A tryptophan stood out among the helical residues of this binding site, which mixed nonpolar side chains with charged and polar ones. The target was an Hpt domain-containing protein from Rhabdonatronobacter sediminivivens, and the binder was a 113-residue nanobody.

Target sequence: METSGNHSDEPGFCRESLEEFVSVMGEARASEWLDALAERLSSAFEDRNGDPSEIRNMAHSTVSRAGTLGFMELANRCAKLEQAITRRRNYVEELEDVRDEARRVMNVLSRLRVDLKREMRPDDD

Starting nanobody: DVQLQASGGGSVQAGGSLRLSCVASQNIDTALQAGWYRQVPGSQRERVALIVDDYADYAGSVEGRFTISRDNAKNSIYLQMNNLKPEDSAVYYCRAVGNGHYWGQGTQVTVSS

Co-folded model of the target and the binder:
Amino acid sequence: METSGNHSDEPGFCRESLEEFVSVMGEARASEWLDALAERLSSAFEDRNGDPSEIRNMAHSTVSRAGTLGFMELANRCAKLEQAITRRRNYVEELEDVRDEARRVMNVLSRLRVDLKREMRPDDD
Amino acid sequence: DVQLQASGGGSVQAGGSLRLSCVASQNIDTALQAGWYRQVPGSQRERVALIVDDYADYAGSVEGRFTISRDNAKNSIYLQMNNLKPEDSAVYYCRAVGNGHYWGQGTQVTVSS
């Protein structure tokens, strides 16, 4: 058993945080937030505009949403990217780190969205 | 790094009220999720109240009596506790979620019958 003791299949992901989020928001709204994160990451990953302030703003807004949904490594990498841009430093490495983690998160998101959709079957009470 | 400082605990008689405060050392306006938890000796820490964006959720044992709120301008999270009962006695911890999980040091609440 690893010393972190968290989730065996997804490093940098805290399932307990996602479960807390779902308990507050309900499955339907949680699905909407997961969809929105996936859309954000797909657009940010493919559409590298050259404007550092837009990249910084995108990184900033992704920190809290990713962290809230349990994607702590993505949130950390976005925070580092935001910091590098704010300090007017070269941020190529931080951007690639975010892109790498975003790809891993997209795989997790596809599984979670399927799971939540199955829980919302029409014959529920 | 964000550090959280919890305060407002103390001793009150059953039926009384307390307001807990949790002040962040830095701006927390990017934290969408914050909460209050409590721990009684010999038990696991339990969630008391959670706020996500503009939604709040409460443990059944405190619903209708406790209110969580947030004031980003003051970098603060609050728990208003009304109609306190002896079973509410615990150490109360605040938590905020951002690029990490940030916890306050705890504040003791003691409710006497």
């Amino acid at each position: 058993m690893e010393t972190s003791g968290n989730h065996s299949d997804e490093p940098g992901f805290c399932r307990e945080s996602l479960e807390e989020f779902v308990s507050v928001m309900g499955e339907a709204r949680a699905s909407e937030w997961l969809d929105a994160l996936a859309e954000r990451l797909s657009s940010a990953f493919e559409d590298r505009n050259g404007d550092p302030s837009e990249i910084r703003n995108m990184a900033h807004s992704t920190v809290s949403r990713a962290g809230t949904l349990g994607f702590m490594e993505l949130a950390n990498r976005c925070a580092k990217l935001e910091q590098a841009i704010t300090r007017r430093r070269n941020y190529v490495e931080e951007l690639e780190d975010v892109r790498d983690e975003a790809r891993r998160v997209m795989n997790v998101l596809s599984r979670l969205r399927v799971d939540l959709k199955r829980e919302m079957r029409p014959d529920d009470d | 790094d964000v550090q959280l400082q919890a305060s407002g605990g103390g001793s009150v008689q059953a039926g009384g009220s307390l307001r807990l405060s949790c002040v962040a050392s830095q701006n927390i306006d990017t934290a969408l999720q914050a909460g209050w938890y409590r721990q009684v000796p010999g038990s696991q820490r339990e969630r008391v109240a959670l706020i996500v964006d503009d939604y709040a959720d409460y443990a059944g044992s405190v619903e209708g009596r406790f209110t969580i709120s947030r004031d980003n301008a003051k970098n603060s999270i609050y728990l208003q506790m009304n109609n306190l009962k002896p079973e509410d006695s615990a150490v109360y911890y605040c938590r905020a979620v951002g690029n990490g999980h940030y916890w306050g040091q705890g504040t003791q609440v003691t409710v006497s019958s």

All structures and binding effects were computed rather than measured, and they may be mistaken. Numbering runs sequentially along each chain, without an antibody scheme. Every substitution was in the nanobody, and each mutant was made from and compared with the running best, initially the starting design.

## Mutant 1: L50A/V52T

L50A/V52T, in CDR2, was predicted to be deleterious. The binder's L50 had rested against target E20 and V24, and its V52 against target F21, V24 and M25. The mutant could not be placed reliably, so its contacts were unknown. Shortening one side chain and making the other polar probably suited this largely hydrophobic patch poorly.

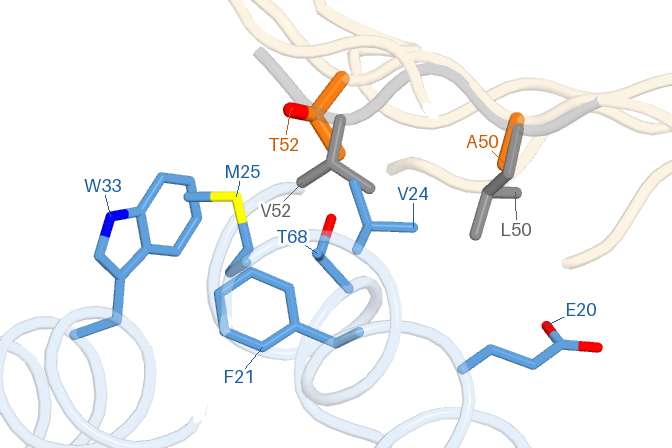
L50A/V52T is overlaid on the earlier pose near target E20, F21, V24 and M25, with old side chains gray, new ones orange and target residues blue. The close-ups each come from a single predicted structure, whose polar contacts are dashed; the description keeps to bonds found in a majority of the models.

## Mutant 2: T30I/Y55F

The calculation was indifferent to T30I/Y55F, and the starting design stayed. In CDR1, isoleucine gave up the threonine's contact with target H60. In CDR2, phenylalanine still lay against target M25 and R29 but lacked the hydroxyl to hydrogen-bond with R29. Neither lost interaction appeared essential.

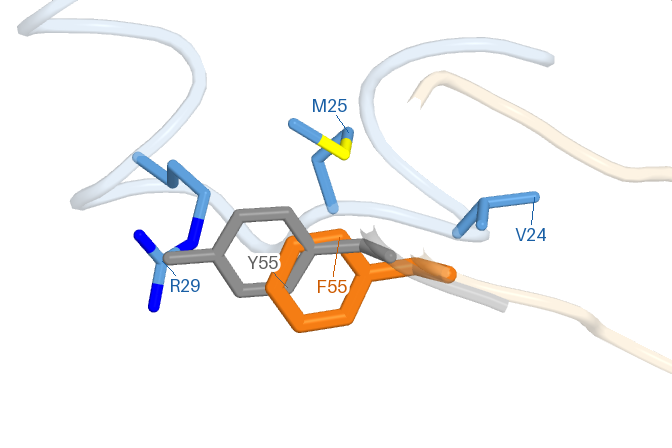
Y55F is shown with target V24, M25 and R29.

## Mutant 3: Q33L/G98Y

Q33L/G98Y brought a large predicted gain and became the running best. In CDR1, Q33 had hydrogen-bonded to target E20. Leucine instead nestled against target E20, F21 and T68, with its backbone bonded to T68. In CDR3, tyrosine covered target V63 and S64, where glycine had offered almost no contact.

The binder's A31 also gained a backbone hydrogen bond to target T68 and joined V52 against target W33, while L32 withdrew. Burial of more nonpolar surface plausibly helped, although the two substitutions could not be credited separately.

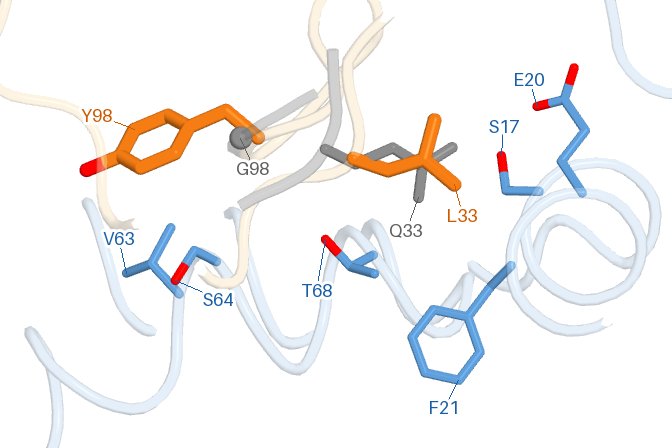
Q33L/G98Y is shown with target E20, F21, V63, S64 and T68.

## Mutant 4: L32Y/N99H

A large loss was predicted for L32Y/N99H. In CDR1, tyrosine pressed against target W33, S64 and T68, where leucine had been peripheral. In CDR3, histidine kept contact with target A75 and reached V63 and A79, but abandoned the asparagine's hydrogen bond to target N76. The new contacts may have been poor compensation for that bond, or the rings may have fitted awkwardly.

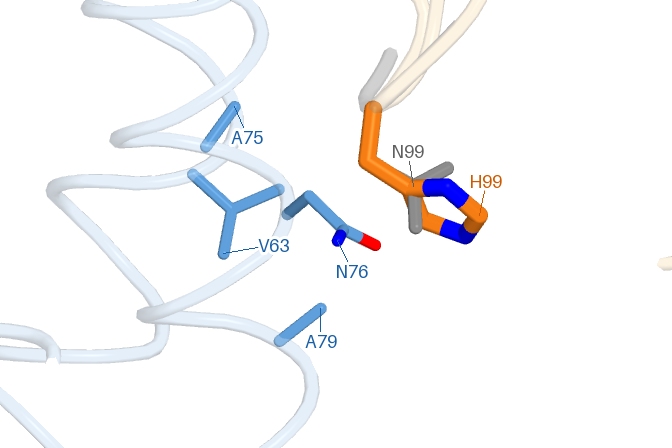
N99H is shown with target V63, A75, N76 and A79.

## Mutant 5: A31L/Y98L

A31L/Y98L was disfavored by the calculation. Leucine at 31 lost the alanine's contact with target W33 and its backbone bond to T68, while leucine at 98 only grazed target V63 and S64. The binder's L33 also lost its backbone bond, as D29 and T30 formed hydrogen bonds to target H60 and S64. This pattern suggested that CDR1 had shifted to a poorer seat.

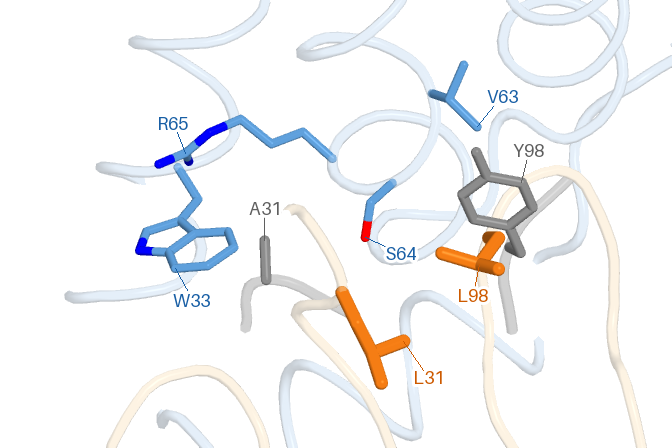
A31L/Y98L is shown with target W33, V63, S64 and R65.

## Mutant 6: L32F/L33A

For L32F/L33A, the prediction was a loss. Phenylalanine found new contact with target S64 and R65, but alanine retained only target T68, giving up E20, F21 and the backbone hydrogen bond. The binder's V52 and V97 also parted from target W33 and M72, respectively. A methyl group was probably too small to replace the leucine.

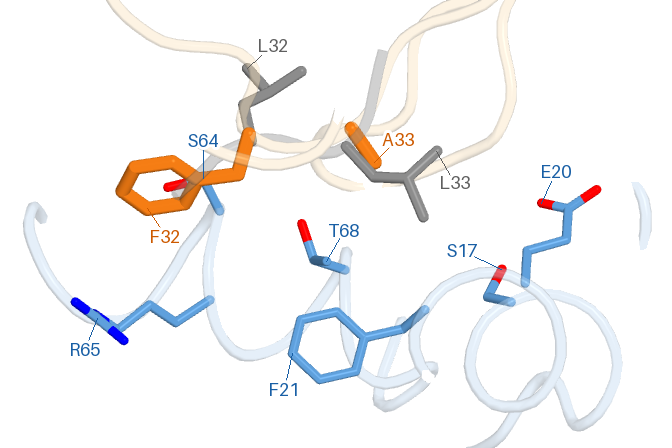
L32F/L33A is shown with target E20, F21, S64, R65 and T68.

## Mutant 7: D29S/G100A

D29S/G100A was predicted to be deleterious. In CDR1, D29 had hydrogen-bonded to target S64, whereas the shorter serine found no lasting partner. In CDR3, alanine remained as marginal to target M72 as glycine had been. The bond from the binder's Y55 to target R29 also vanished. Lost polar contacts may have contributed, as may reduced backbone freedom at position 100.

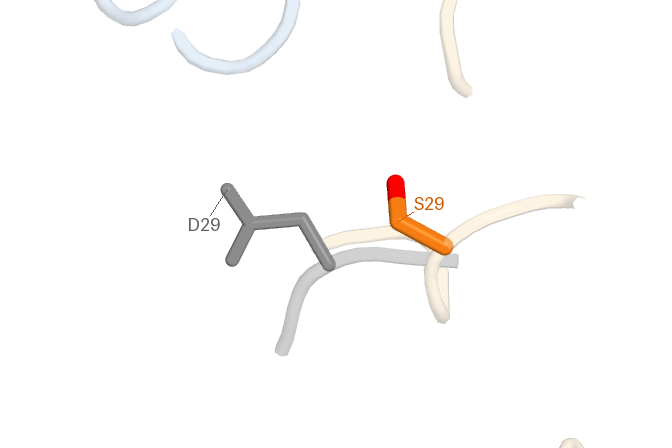
D29S is shown with the old binder overlaid on the new pose and no target residue near enough to draw.

## Mutant 8: A56I/Y98V

The calculation strongly disfavored A56I/Y98V. In CDR2, isoleucine lost even the alanine's faint contact with target V24. Valine at 98 merely brushed the surface around target V63, presumably lacking the tyrosine's reach. CDR1 rearranged too, with A31 losing its hold on target W33 and T68 while L32 moved against target W33, S64 and R65.

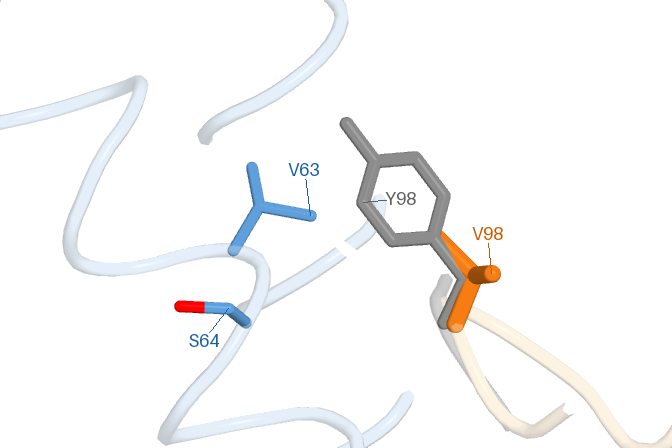
Y98V is shown with target V63 and S64.

## Mutant 9: A31G/L33P

A31G/L33P produced a large predicted loss. Glycine had no methyl group to offer target W33, and proline touched target T68 without reaching E20 or F21. Both positions lost their backbone hydrogen bonds to T68. Proline has no amide hydrogen and glycine adds flexibility, so either could have unsettled this stretch of CDR1.

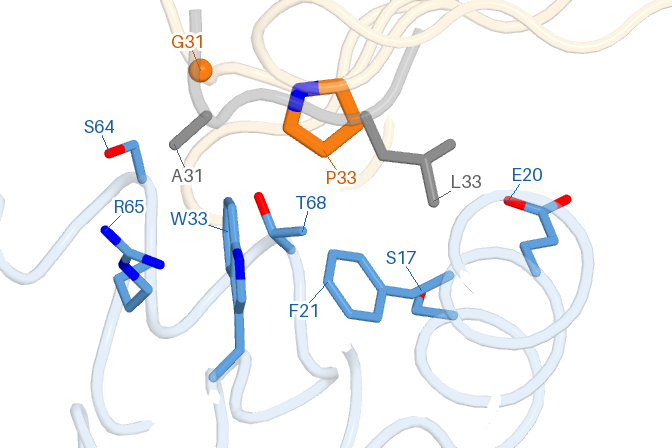
A31G/L33P is shown with target E20, F21, W33 and T68.

## Mutant 10: T30D/D53E

T30D/D53E was predicted to be beneficial and became the running best. Position 30 had no persistent target contact before or after. In CDR2, D53 had likewise been unengaged, but glutamate lay against target W33 and formed a salt bridge with target R65. The binder's A31 also met target S64. The glutamate's extra methylene offered a plausible explanation, though an indirect effect of T30D remained possible.

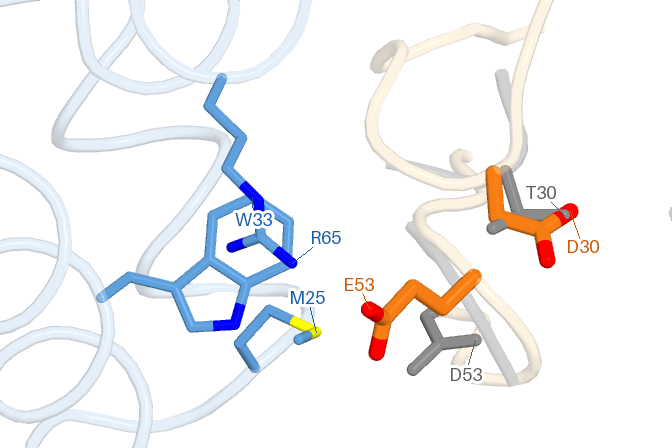
T30D/D53E is shown with target M25, W33 and R65.

## Mutant 11: V52I/R95M

V52I/R95M came out neutral in the calculation and was not carried forward. Isoleucine preserved the valine's contacts with target F21, V24, M25 and W33. At the base of CDR3, methionine could not maintain the arginine's salt bridge with target E20. The binder's H101 formed a hydrogen bond to E20 instead, which may have offset the loss.

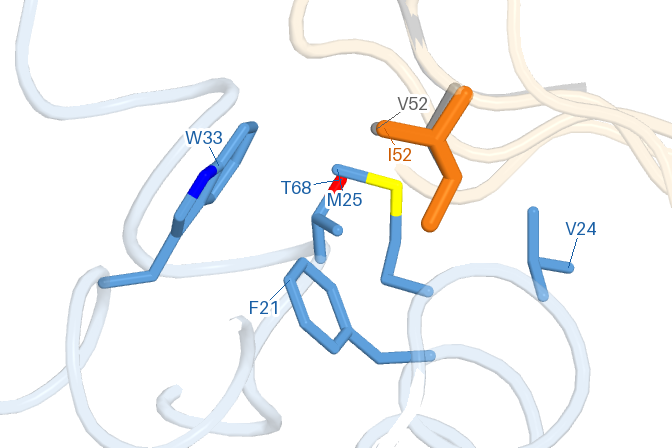
V52I is shown with target F21, V24, M25, W33 and T68.

## Mutant 12: Y55W/Y98F

A predicted loss followed Y55W/Y98F. Tryptophan remained against target M25 and R29 but made no hydrogen bond to R29. Phenylalanine at 98 only skimmed target V63, which tyrosine had contacted firmly. Because Y55F had removed the same bond in a neutral pair, the tryptophan's bulk or the looser fit at 98 seemed the likelier cause.

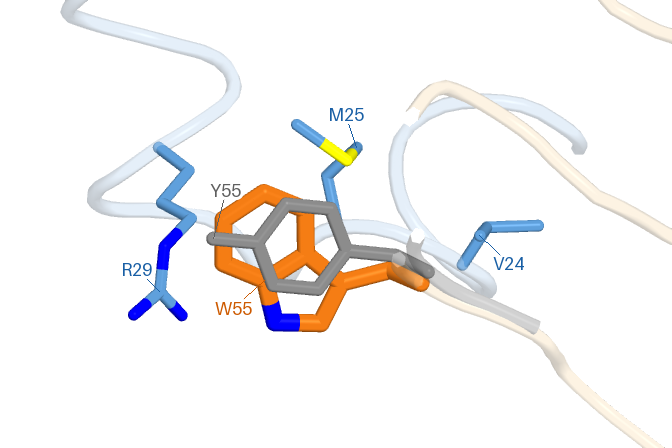
Y55W is shown with target V24, M25 and R29.

## Mutant 13: L33P/H101F

L33P/H101F was predicted to be strongly deleterious. In CDR3, phenylalanine kept the histidine's contact with target M72 and added C14. Proline again forfeited target E20, F21 and the backbone bond to T68, and the binder's E53 left target W33. Two large losses now shared L33P, which cast suspicion on the proline.

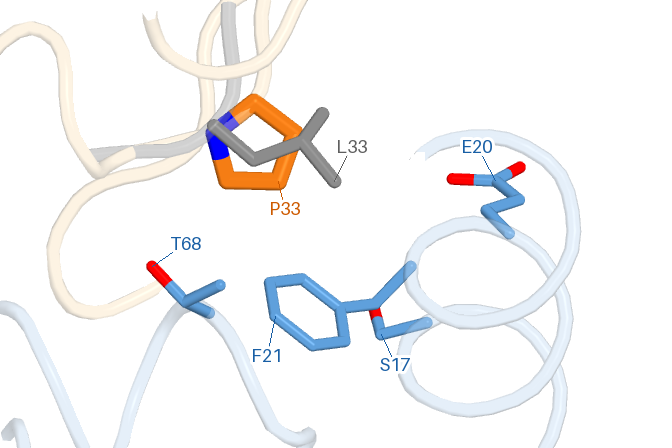
L33P is shown with target S17, E20, F21 and T68.

## Mutant 14: D57P/Y98F

The calculation went against D57P/Y98F. In CDR2, proline kept the aspartate's contact with target V24 but lost S23. Phenylalanine at 98 again sat loosely by target V63. CDR1 also changed partners, with A31 leaving target W33 and L32 taking its place. Tyrosine appeared to seat better at 98, although no hydrogen bond from its hydroxyl was seen to explain why.

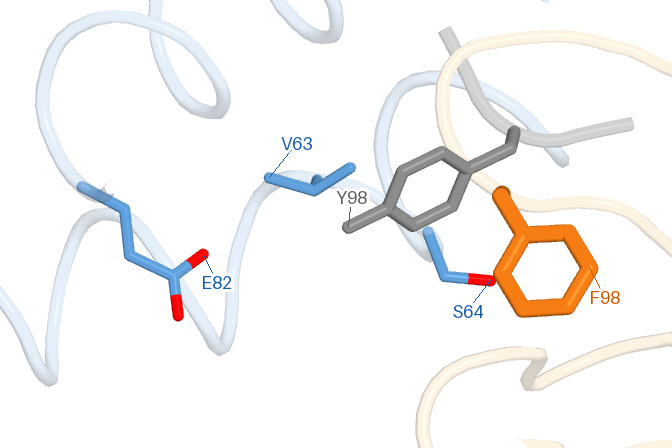
Y98F is shown with target V63, S64 and E82.

## Mutant 15: L32I/H101F

L32I/H101F was favored by the calculation and became the running best. Isoleucine, like leucine, hardly engaged target S64 and T68. Phenylalanine spanned target C14, S17 and M72, where histidine had met only M72. The binder's Y98 regained target S64, although L33 drew away from target E20 and F21.

A nonpolar ring between two sulfur-containing side chains was a plausible source of the gain, but L32I may have contributed. The result also reinforced the case against proline in L33P/H101F.

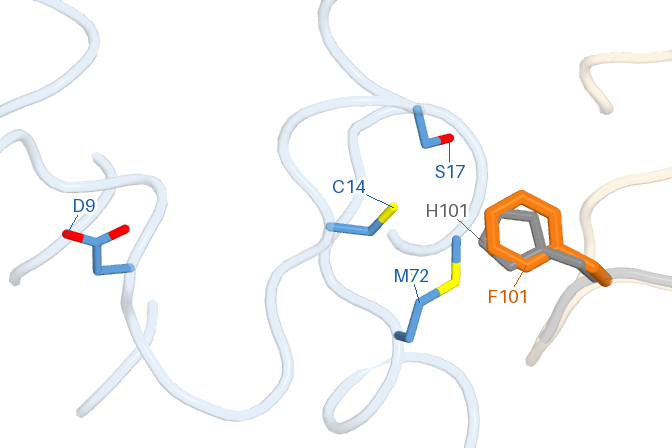
H101F is shown with target D9, C14, S17 and M72.

## Mutant 16: V52L/D57H

V52L/D57H registered a predicted loss. Leucine kept target F21 and M25 but exchanged V24 and W33 for T68. Histidine stayed against target S23 and V24, now hydrogen-bonding to the backbone of S23. The binder's R47 gained a salt bridge with target E20, while D29 lost its bond to target S64. Since isoleucine had preserved the valine's contacts, branching close to the backbone may have mattered at 52.

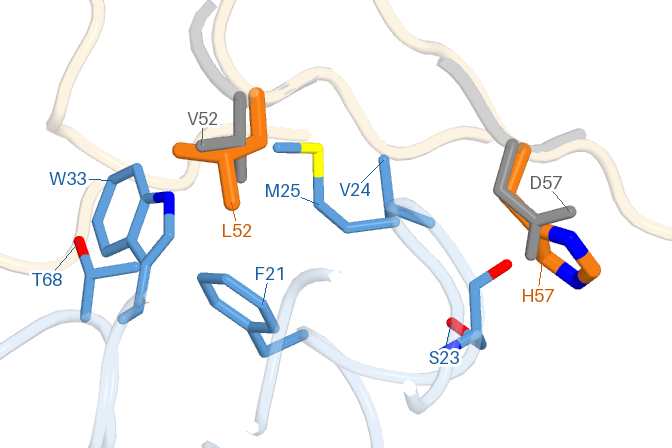
V52L/D57H is shown with target F21, S23, V24, M25, W33 and T68.

## Mutant 17: L50R/E53P

L50R/E53P was heavily disfavored by the calculation. The binder's L50 had contacted target E20 and V24, and its E53 had lain against target W33. No dependable pose emerged, leaving the cause uncertain. Arginine may have brought too much bulk and charge beside target V24, or proline may have distorted CDR2.

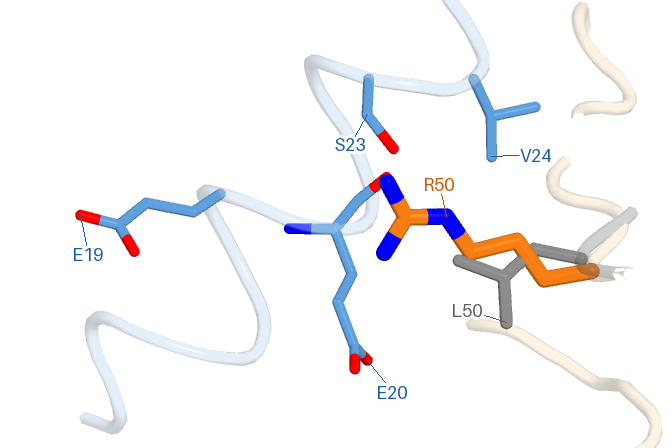
L50R is overlaid on the earlier pose near target E19, E20, S23 and V24.

## What the target favored

The best design overall was mutant 15, carrying T30D/L32I/Q33L/D53E/G98Y/H101F. Its interface was modelled with confidence, and the calculation favored it by a wide margin over the start.

Final nanobody: DVQLQASGGGSVQAGGSLRLSCVASQNIDDAILAGWYRQVPGSQRERVALIVEDYADYAGSVEGRFTISRDNAKNSIYLQMNNLKPEDSAVYYCRAVYNGFYWGQGTQVTVSS

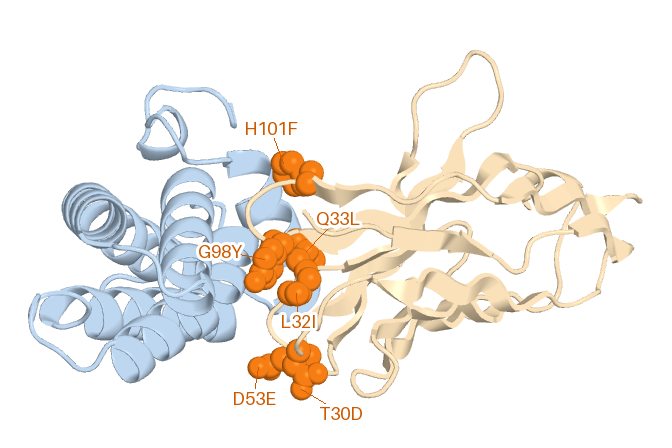
The final complex is shown with the target pale blue, the binder pale orange and side chains that differ from the start as orange spheres.

The predictions favored a nonpolar core against target F21, V24, M25 and W33, supplied by leucine at binder position 50 and valine or isoleucine at 52. In CDR1, they favored a small alanine at 31 and leucine at 33, both with backbone hydrogen bonds to target T68. Rings suited the surrounding surfaces: tyrosine at 98 over target V63 and S64, phenylalanine at 101 by target C14 and M72, and tyrosine or phenylalanine at 55 along target M25 and R29.

Polar contacts completed the modelled interface, linking binder D29 to target S64, D57 to target S23, N99 to target N76, and Y37 and R95 to target E20. The R95 salt bridge appeared replaceable. Glutamate at 53 stayed against target W33, though its bridge to R65 was absent from the final model.

Because substitutions came in pairs, each preference remained an inference. The predictions argued most consistently against proline at 33 and against replacing Y98 with leucine, valine or phenylalanine. They also discouraged aromatic rings at 32, resizing A31, and small or charged side chains at 50.